User: The target is an acetyltransferase from Euzebya pacifica.
Target sequence: MADVPYPPPPEIVLPHPWVLGEYRLRPPEPRDVPALTEALQSVEVQRFTRVPSPYDVHDAEQYVRSAREGLERGDAIRLLVTDPPGEQLYGACGLEIDWRDGVAELGYWLHANARGRGIATRVGSELCRFGFGLGLGRIHLQAAVNNPGSVEVARRIGFVQEGTLRLAAIDGPAGSTAAPRADMHVFGLLPGELLPVAP
Starting nanobody, numbered sequentially along the chain: QVQLQESGGGLVQAGGSLRLSCAASGSNFEITFMGWYRQAPGKLRELVAAIYGVGGTYYADSVKGRFTISRDNAKNTVYLQMNSLKAEDTAVYYCNARVIEGRSLEDYWGQGTQVTVSS

Predicted structure:
Amino acid sequence: MADVPYPPPPEIVLPHPWVLGEYRLRPPEPRDVPALTEALQSVEVQRFTRVPSPYDVHDAEQYVRSAREGLERGDAIRLLVTDPPGEQLYGACGLEIDWRDGVAELGYWLHANARGRGIATRVGSELCRFGFGLGLGRIHLQAAVNNPGSVEVARRIGFVQEGTLRLAAIDGPAGSTAAPRADMHVFGLLPGELLPVAP
Amino acid sequence: QVQLQESGGGLVQAGGSLRLSCAASGSNFEITFMGWYRQAPGKLRELVAAIYGVGGTYYADSVKGRFTISRDNAKNTVYLQMNSLKAEDTAVYYCNARVIEGRSLEDYWGQGTQVTVSS
Repeated sequence: MADVPYPPPPEIVLPHPWVLGEYRLRPPEPRDVPALTEALQSVEVQRFTRVPSPYDVHDAEQYVRSAREGLERGDAIRLLVTDPPGEQLYGACGLEIDWRDGVAELGYWLHANARGRGIATRVGSELCRFGFGLGLGRIHLQAAVNNPGSVEVARRIGFVQEGTLRLAAIDGPAGSTAAPRADMHVFGLLPGELLPVAP
Repeated sequence: QVQLQESGGGLVQAGGSLRLSCAASGSNFEITFMGWYRQAPGKLRELVAAIYGVGGTYYADSVKGRFTISRDNAKNTVYLQMNSLKAEDTAVYYCNARVIEGRSLEDYWGQGTQVTVSS
């Protein structure tokens, strides 16, 4: 058979409901805007993610629109992590997909009240499994060297550390001119490398 | 190893319908994509319709509204329902499956099934 092109991006259809024990994954909706706006005042989230800073209601509204559009185009999955009824916000996770090479970047953040519970590992693993089910050939993740929680999450999912980018990020809110810079570990995950996750 | 078997092709009058089937068999595989390609004589092979392992579908513009892809997970079989067939749909139709084997994606192809649409 002659070579054929990589498949075009799909319209992504998510499981509904997408429940993982005590957690649910779902797209953000307009009703989530107040909770998102409040949660993203967190200094820790702003330190380790590139959310707009300061974060305001218009940023949350744009995030909600971007999540719907990303699923329709097939190039982004942006989900909230909640309790099973879908009411209490624990954080967010997502894949940013580049279909030119069939790769995606995994990202997530957790609400301060949701940390230390294994949530990131469980939802990150499930999202990677879903991404490989879309036909991705590789998923990658970056974590600041001084963020041992994210490094441990990457290891538990099955990511392999592939290098360290020198001073690749601001260690502080996005755009800060006063914050120091930090090295970033680079992790990769290939199909079949996903580790089992305890229920 | 995965083996794909197409069926359901044949001769049909314009405006008619056919249903193609593609059954996947083998051991130790996880399908991420199953698609139907077609190739008319002298033409390049083109993707017609596809269904992804986690859901979601694709259709070429030339078949939207006329063709429907579906899957029966219990049988590892995908179907292409082809309605309102036109002469330009005449081609050999190939089933393709992309699967995870080890750390890479691998493509498998069926032998092809002929669809001929007479006017």

Expert: Every structure and every effect on binding here is a model's prediction, and none has been measured.

User: The first trial is I100L, in the nanobody's CDR3. The starting design has no reliable pose, so I100 has no known partner. Does the mutation leave predicted binding unchanged?

Expert: No, predicted binding goes down. The variant also lacks a reliable pose, so contacts cannot explain the drop. The starting design remains the template, the best design so far.

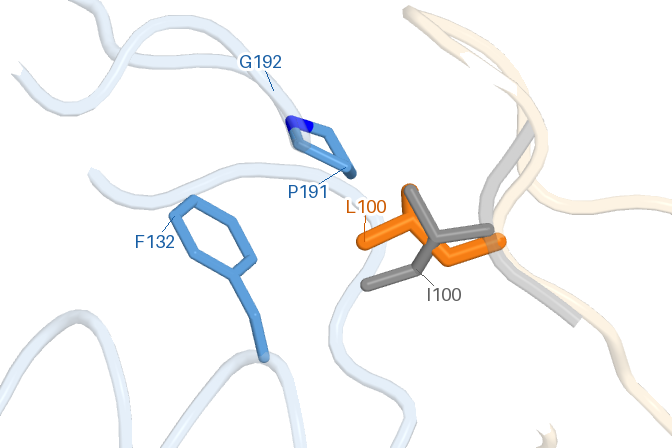
I100L near target F132, P191 and G192, with the old side chain gray, the new one orange and target residues blue. Here and below, any dashes link polar atoms that lie close in one sampled model; the text goes by what most predictions agree on, which may be fewer bonds.

User: Binder T32 and F33, in CDR1, have no known partners either. True or false: T32R with F33R makes a weaker predicted binder.

Expert: True, it is predicted to be weaker. The pose stays uncertain, and the effects of the two arginines cannot be separated. Neither is kept.

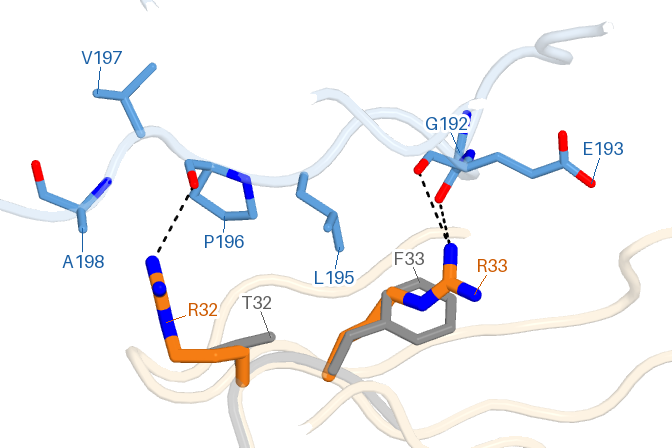
T32R and F33R, with the old binder laid onto the new pose, near target G192, E193 and L195 to A198.

User: L105, in CDR3, likewise has no established contact. Describe how the L105F variant is expected to bind compared with the template.

Expert: It is expected to bind more tightly, and a credible pose emerges. F105 rests against target G135, L136 and P191. A broad, flat ring probably covers the exposed glycine backbone and nearby nonpolar groups better than leucine can. L105F enters the template.

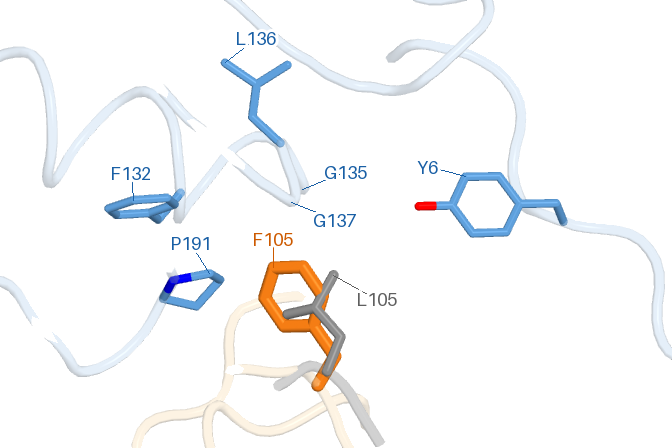
L105F with target Y6, F132, G135, L136, G137 and P191.

User: In this template, binder I100 leans on target P191. How does I100Q change predicted affinity?

Expert: It probably lowers it sharply, and the pose becomes unreliable. A proline ring offers a nonpolar surface, which likely suits isoleucine better than a flexible side chain ending in an amide. I100 stays.

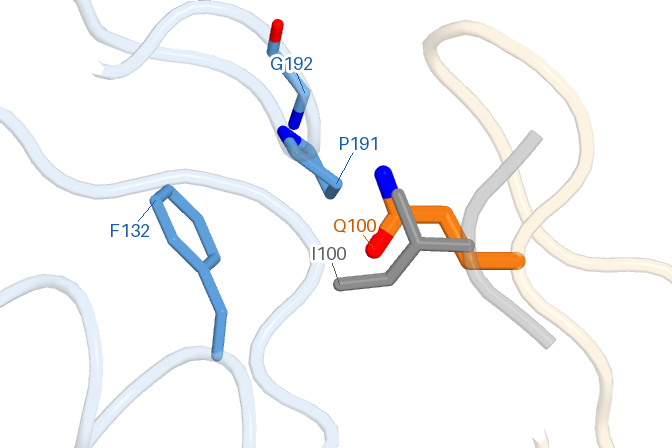
I100Q with target F132, P191 and G192.

User: Binder F105 covers target G135, L136 and P191. Does F105S leave predicted binding unchanged?

Expert: No, predicted binding falls steeply, and the model can no longer place the nanobody with confidence. Small, polar serine presumably leaves bare the patch that the ring covers. The template keeps F105.

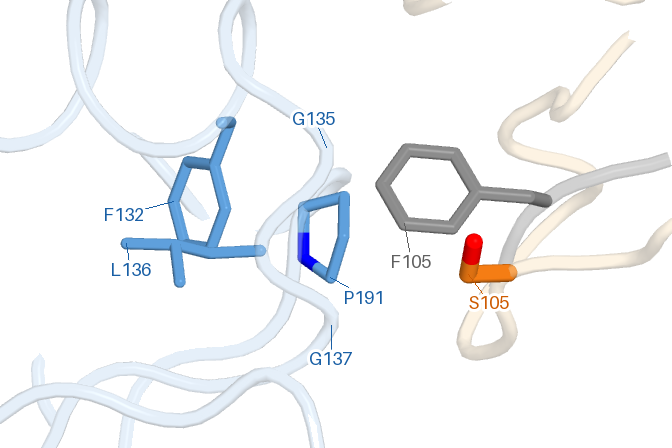
F105S with target F132, G135, L136, G137 and P191.

User: Binder T32 sits against target G133, in a helix. True or false: T32V weakens predicted binding.

Expert: False, the variant is a stronger predicted binder and becomes the template. V32 still meets G133, while binder R45 gains contact with target V4, and F105 with target G137. Valine keeps threonine's branched shape but trades a hydroxyl for a methyl, which may be easier to bury against the helix.

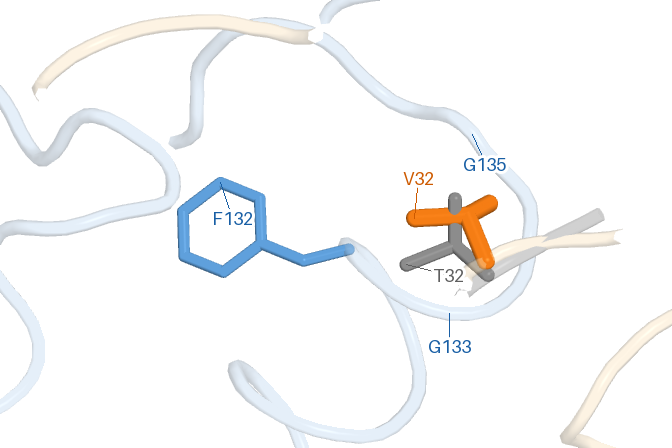
T32V with target F132, G133 and G135.

User: Y52, in CDR2, contacts target P10 and L134. Describe the expected binding of Y52W relative to the template.

Expert: The model favors tighter binding, so Y52W is carried forward. W52 keeps both partners and also reaches target P7. Aromatic rings stack well on prolines, and the larger indole seems to bridge the proline-rich stretch and the helix more fully. That apparently outweighs losing the contact of R45 with V4 and a backbone hydrogen bond between binder G102 and target G192.

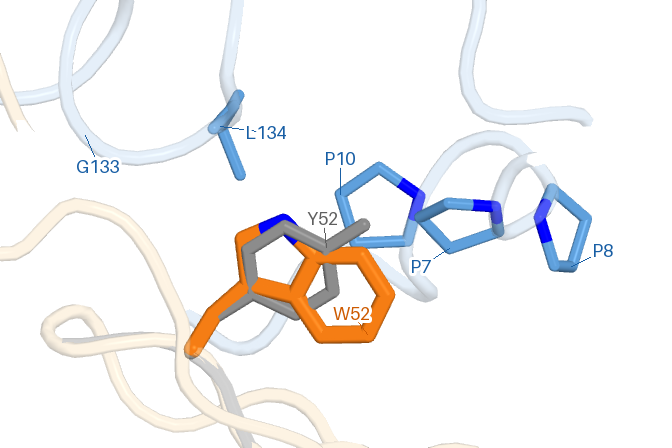
Y52W with target P7, P8, P10, G133 and L134.

User: Y58, also in CDR2, lies against target P8. How does Y58V change predicted affinity?

Expert: It probably lowers it, so Y58 stays. V58 still touches P8, and new contacts appear: binder R45 with target M1, binder A50 with target P7, and a hydrogen bond from binder R98 to target Y6. These additions evidently do not compensate, perhaps because valine covers the proline less well than an aromatic face does.

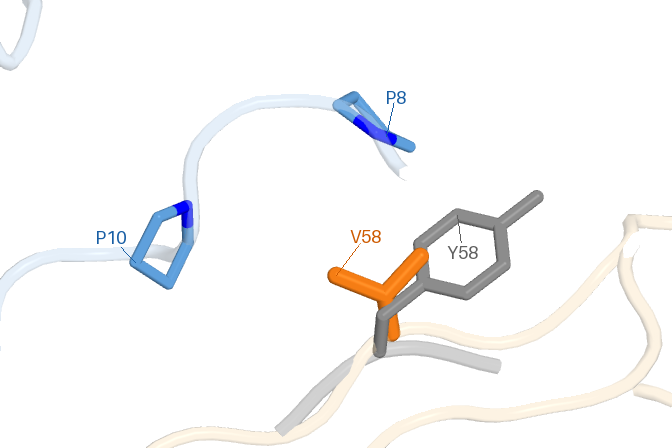
Y58V with target P8 and P10.

User: In CDR3, I100 touches target P191, and R103 lies along target L190 and E193. Do I100N and R103N together leave predicted binding unchanged?

Expert: No, predicted binding drops a long way, and both are discarded. N100 still meets P191. N103 keeps L190, loses E193 and forms a backbone-to-backbone hydrogen bond with P191. A polar residue at 100 may be the trouble, as with glutamine, but this pair cannot show which mutation is responsible.

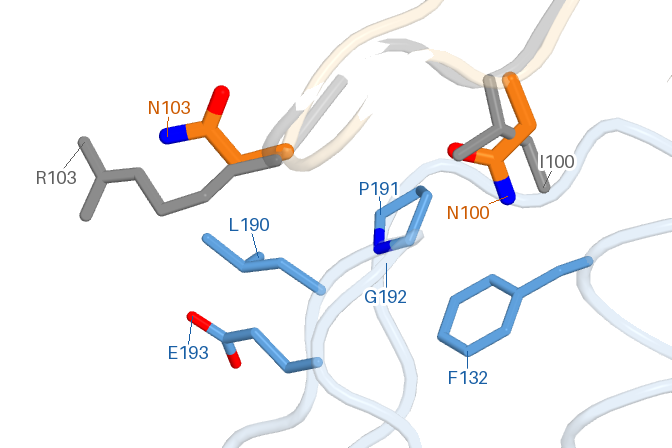
I100N and R103N with target F132 and L190 to E193.

User: Take binder R103 alone, beside target L190 and E193. True or false: R103E makes a weaker predicted binder.

Expert: False; predicted binding barely shifts, and the template keeps R103. E103 holds on to L190, although its negative charge now sits near target E193. This suggests that charge matters little here, and that the carbon stem of either side chain can supply the contact with leucine.

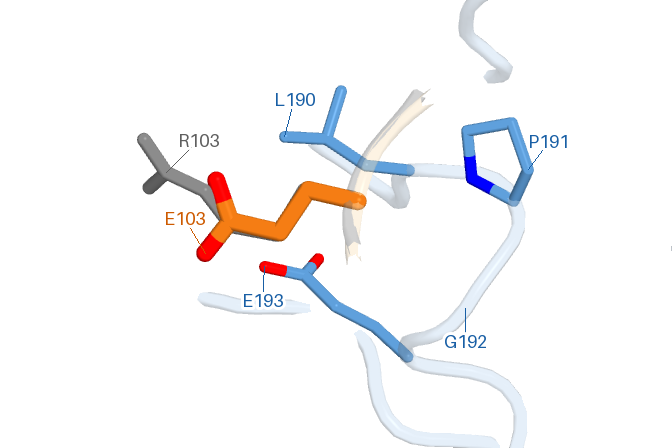
R103E with target L190, P191, G192 and E193.

User: Binder V32 rests on target G133. Describe how V32R is expected to bind compared with the template.

Expert: It is expected to bind far more weakly, with no dependable pose. The close fit against the helix probably leaves little room for a long, charged side chain. V32 is retained.

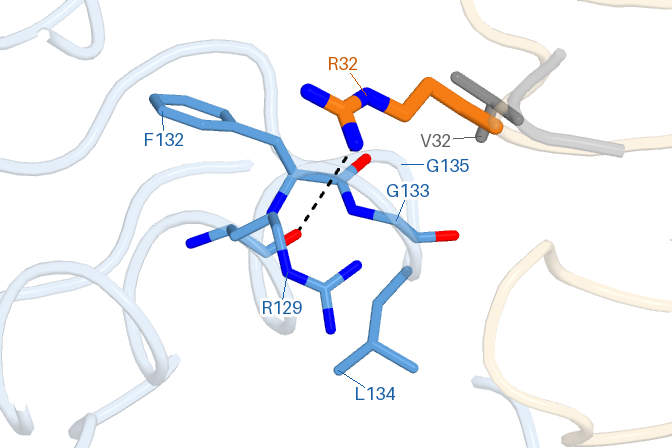
V32R with target R129 and F132 to G135.

User: G56, in CDR2, only grazes target E11 and V13. How does G56N change predicted affinity?

Expert: It probably lowers it a great deal, so G56 stays. N56 contacts target P10 and V13 and hydrogen-bonds to the backbone of E11, and binder R45 regains V4. However, binder V54 loses target L134. Adding a side chain may nudge CDR2 away from the helix, or the loop may need a backbone shape that glycine adopts most easily.

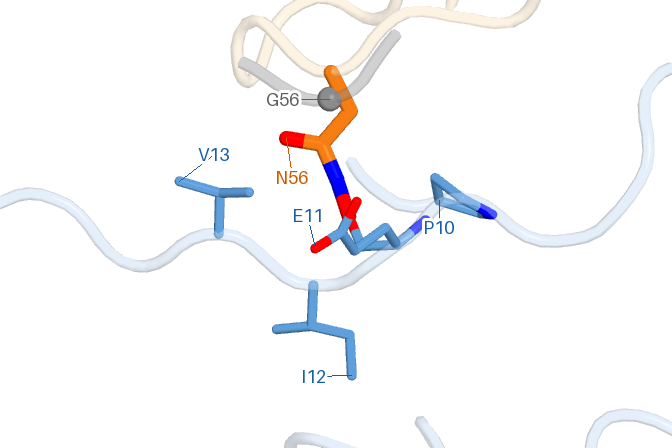
G56N with target P10, E11, I12 and V13.

User: In the same loop, G53 has no consistent partner, while V54 contacts target F130, G133 and L134. Do G53S and V54T together leave predicted binding unchanged?

Expert: No, predicted binding goes up, and both join the template. S53 brushes G133, and T54 keeps all of valine's partners. Serine may steady the loop while threonine preserves the branched shape, but the contacts change too little to explain the gain, and neither mutation can be credited alone.

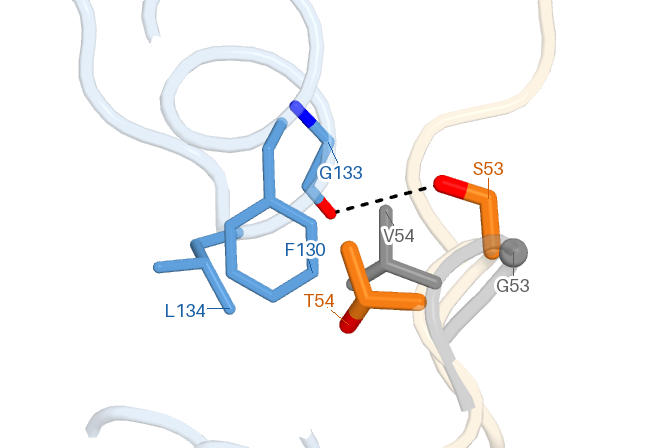
G53S and V54T with target F130, G133 and L134.

User: Binder S53 lightly touches target G133, and S104, in CDR3, just reaches target P191. True or false: S53P with S104D weakens predicted binding.

Expert: True, it becomes much weaker in the prediction, and both serines stay. P53 still skims G133, but D104 has no lasting contact. Binder T54 loses G133 and L134, though binder R98 picks up target Y6. Proline may distort CDR2, or aspartate may be unwelcome near P191; the pair leaves this open.

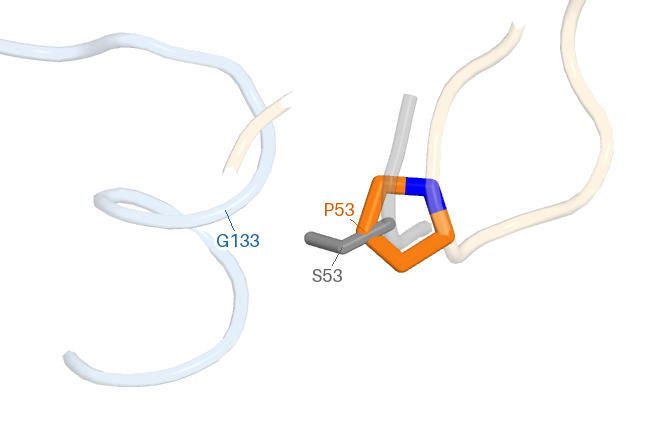
S53P with target G133.

User: Binder F105 now spans target G135, L136, G137 and P191. Describe the expected binding of F105V relative to the template.

Expert: The prediction is for much weaker binding, and the pose is again uncertain. With leucine, serine and valine all behind phenylalanine, nonpolar character alone seems insufficient, and the ring's size and flatness probably matter. F105 stays.

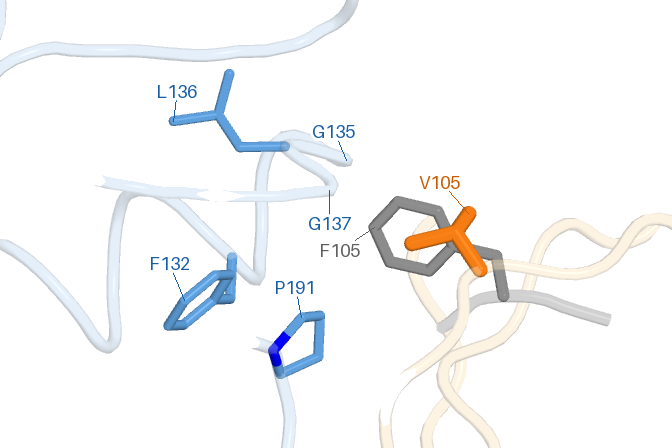
F105V with target F132, G135, L136, G137 and P191.

User: Binder I100 still sits against target P191. How does I100F change predicted affinity?

Expert: It probably lowers it substantially, so I100 stays. F100 touches P191, but binder R103 loses target L190, and F105 loses G135 and P191. The extra ring likely crowds its CDR3 neighbors out of place. Since leucine also falls short, albeit in a design without a reliable pose, isoleucine's particular shape may matter as well as its size.

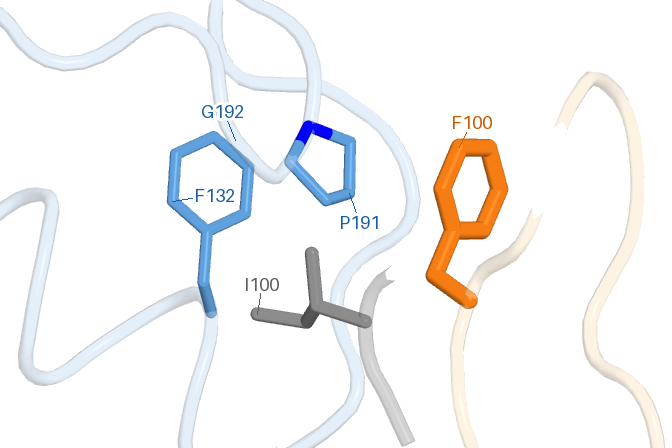
I100F with target F132, P191 and G192.

User: Which design is best overall, and what does this target want from a binder?

Expert: The best carries T32V, Y52W, G53S, V54T and L105F. It is predicted to bind far better than the start, with moderate confidence in its interface.

Final sequence: QVQLQESGGGLVQAGGSLRLSCAASGSNFEIVFMGWYRQAPGKLRELVAAIWSTGGTYYADSVKGRFTISRDNAKNTVYLQMNSLKAEDTAVYYCNARVIEGRSFEDYWGQGTQVTVSS

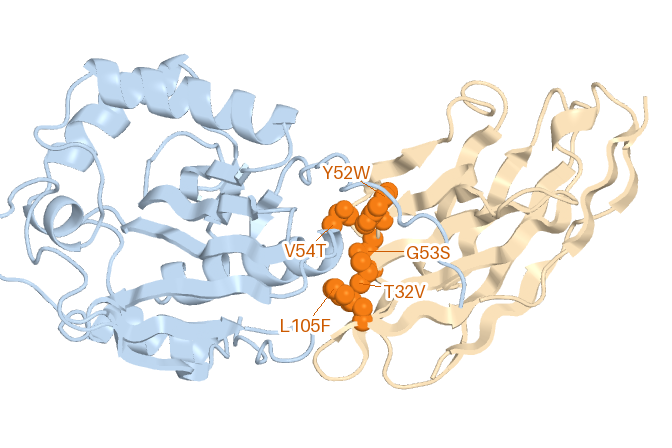
The whole final complex, with the target pale blue, the binder pale orange and side chains that differ from the start as orange spheres.

The predictions favor aromatic rings against the target's prolines and glycines: binder F105 over G135 to G137 and P191, W52 across P7, P10 and L134, and Y58 on P8. They favor compact, branched side chains where the fit looks close: V32 by target G133, T54 against F130, G133 and L134, and I100 on P191. T54 has support only in combination with S53. Position 56 does better as glycine than asparagine, while 103 accepts arginine or glutamate beside target L190.

The target's N-terminal stretch is also held by binder F33 and framework L47 at P7, framework R45 and W109 at V4, and framework Y37, which contacts V4 and P5 and hydrogen-bonds to the P5 backbone. None of these is tested alone.

The predictions argue against smaller residues at 58 or 105, arginine at 32, polar or bulky replacements at 100, and S53P combined with S104D. They also give little reward to new contacts or hydrogen bonds that come at the expense of the fit around target G133, L134 and P191.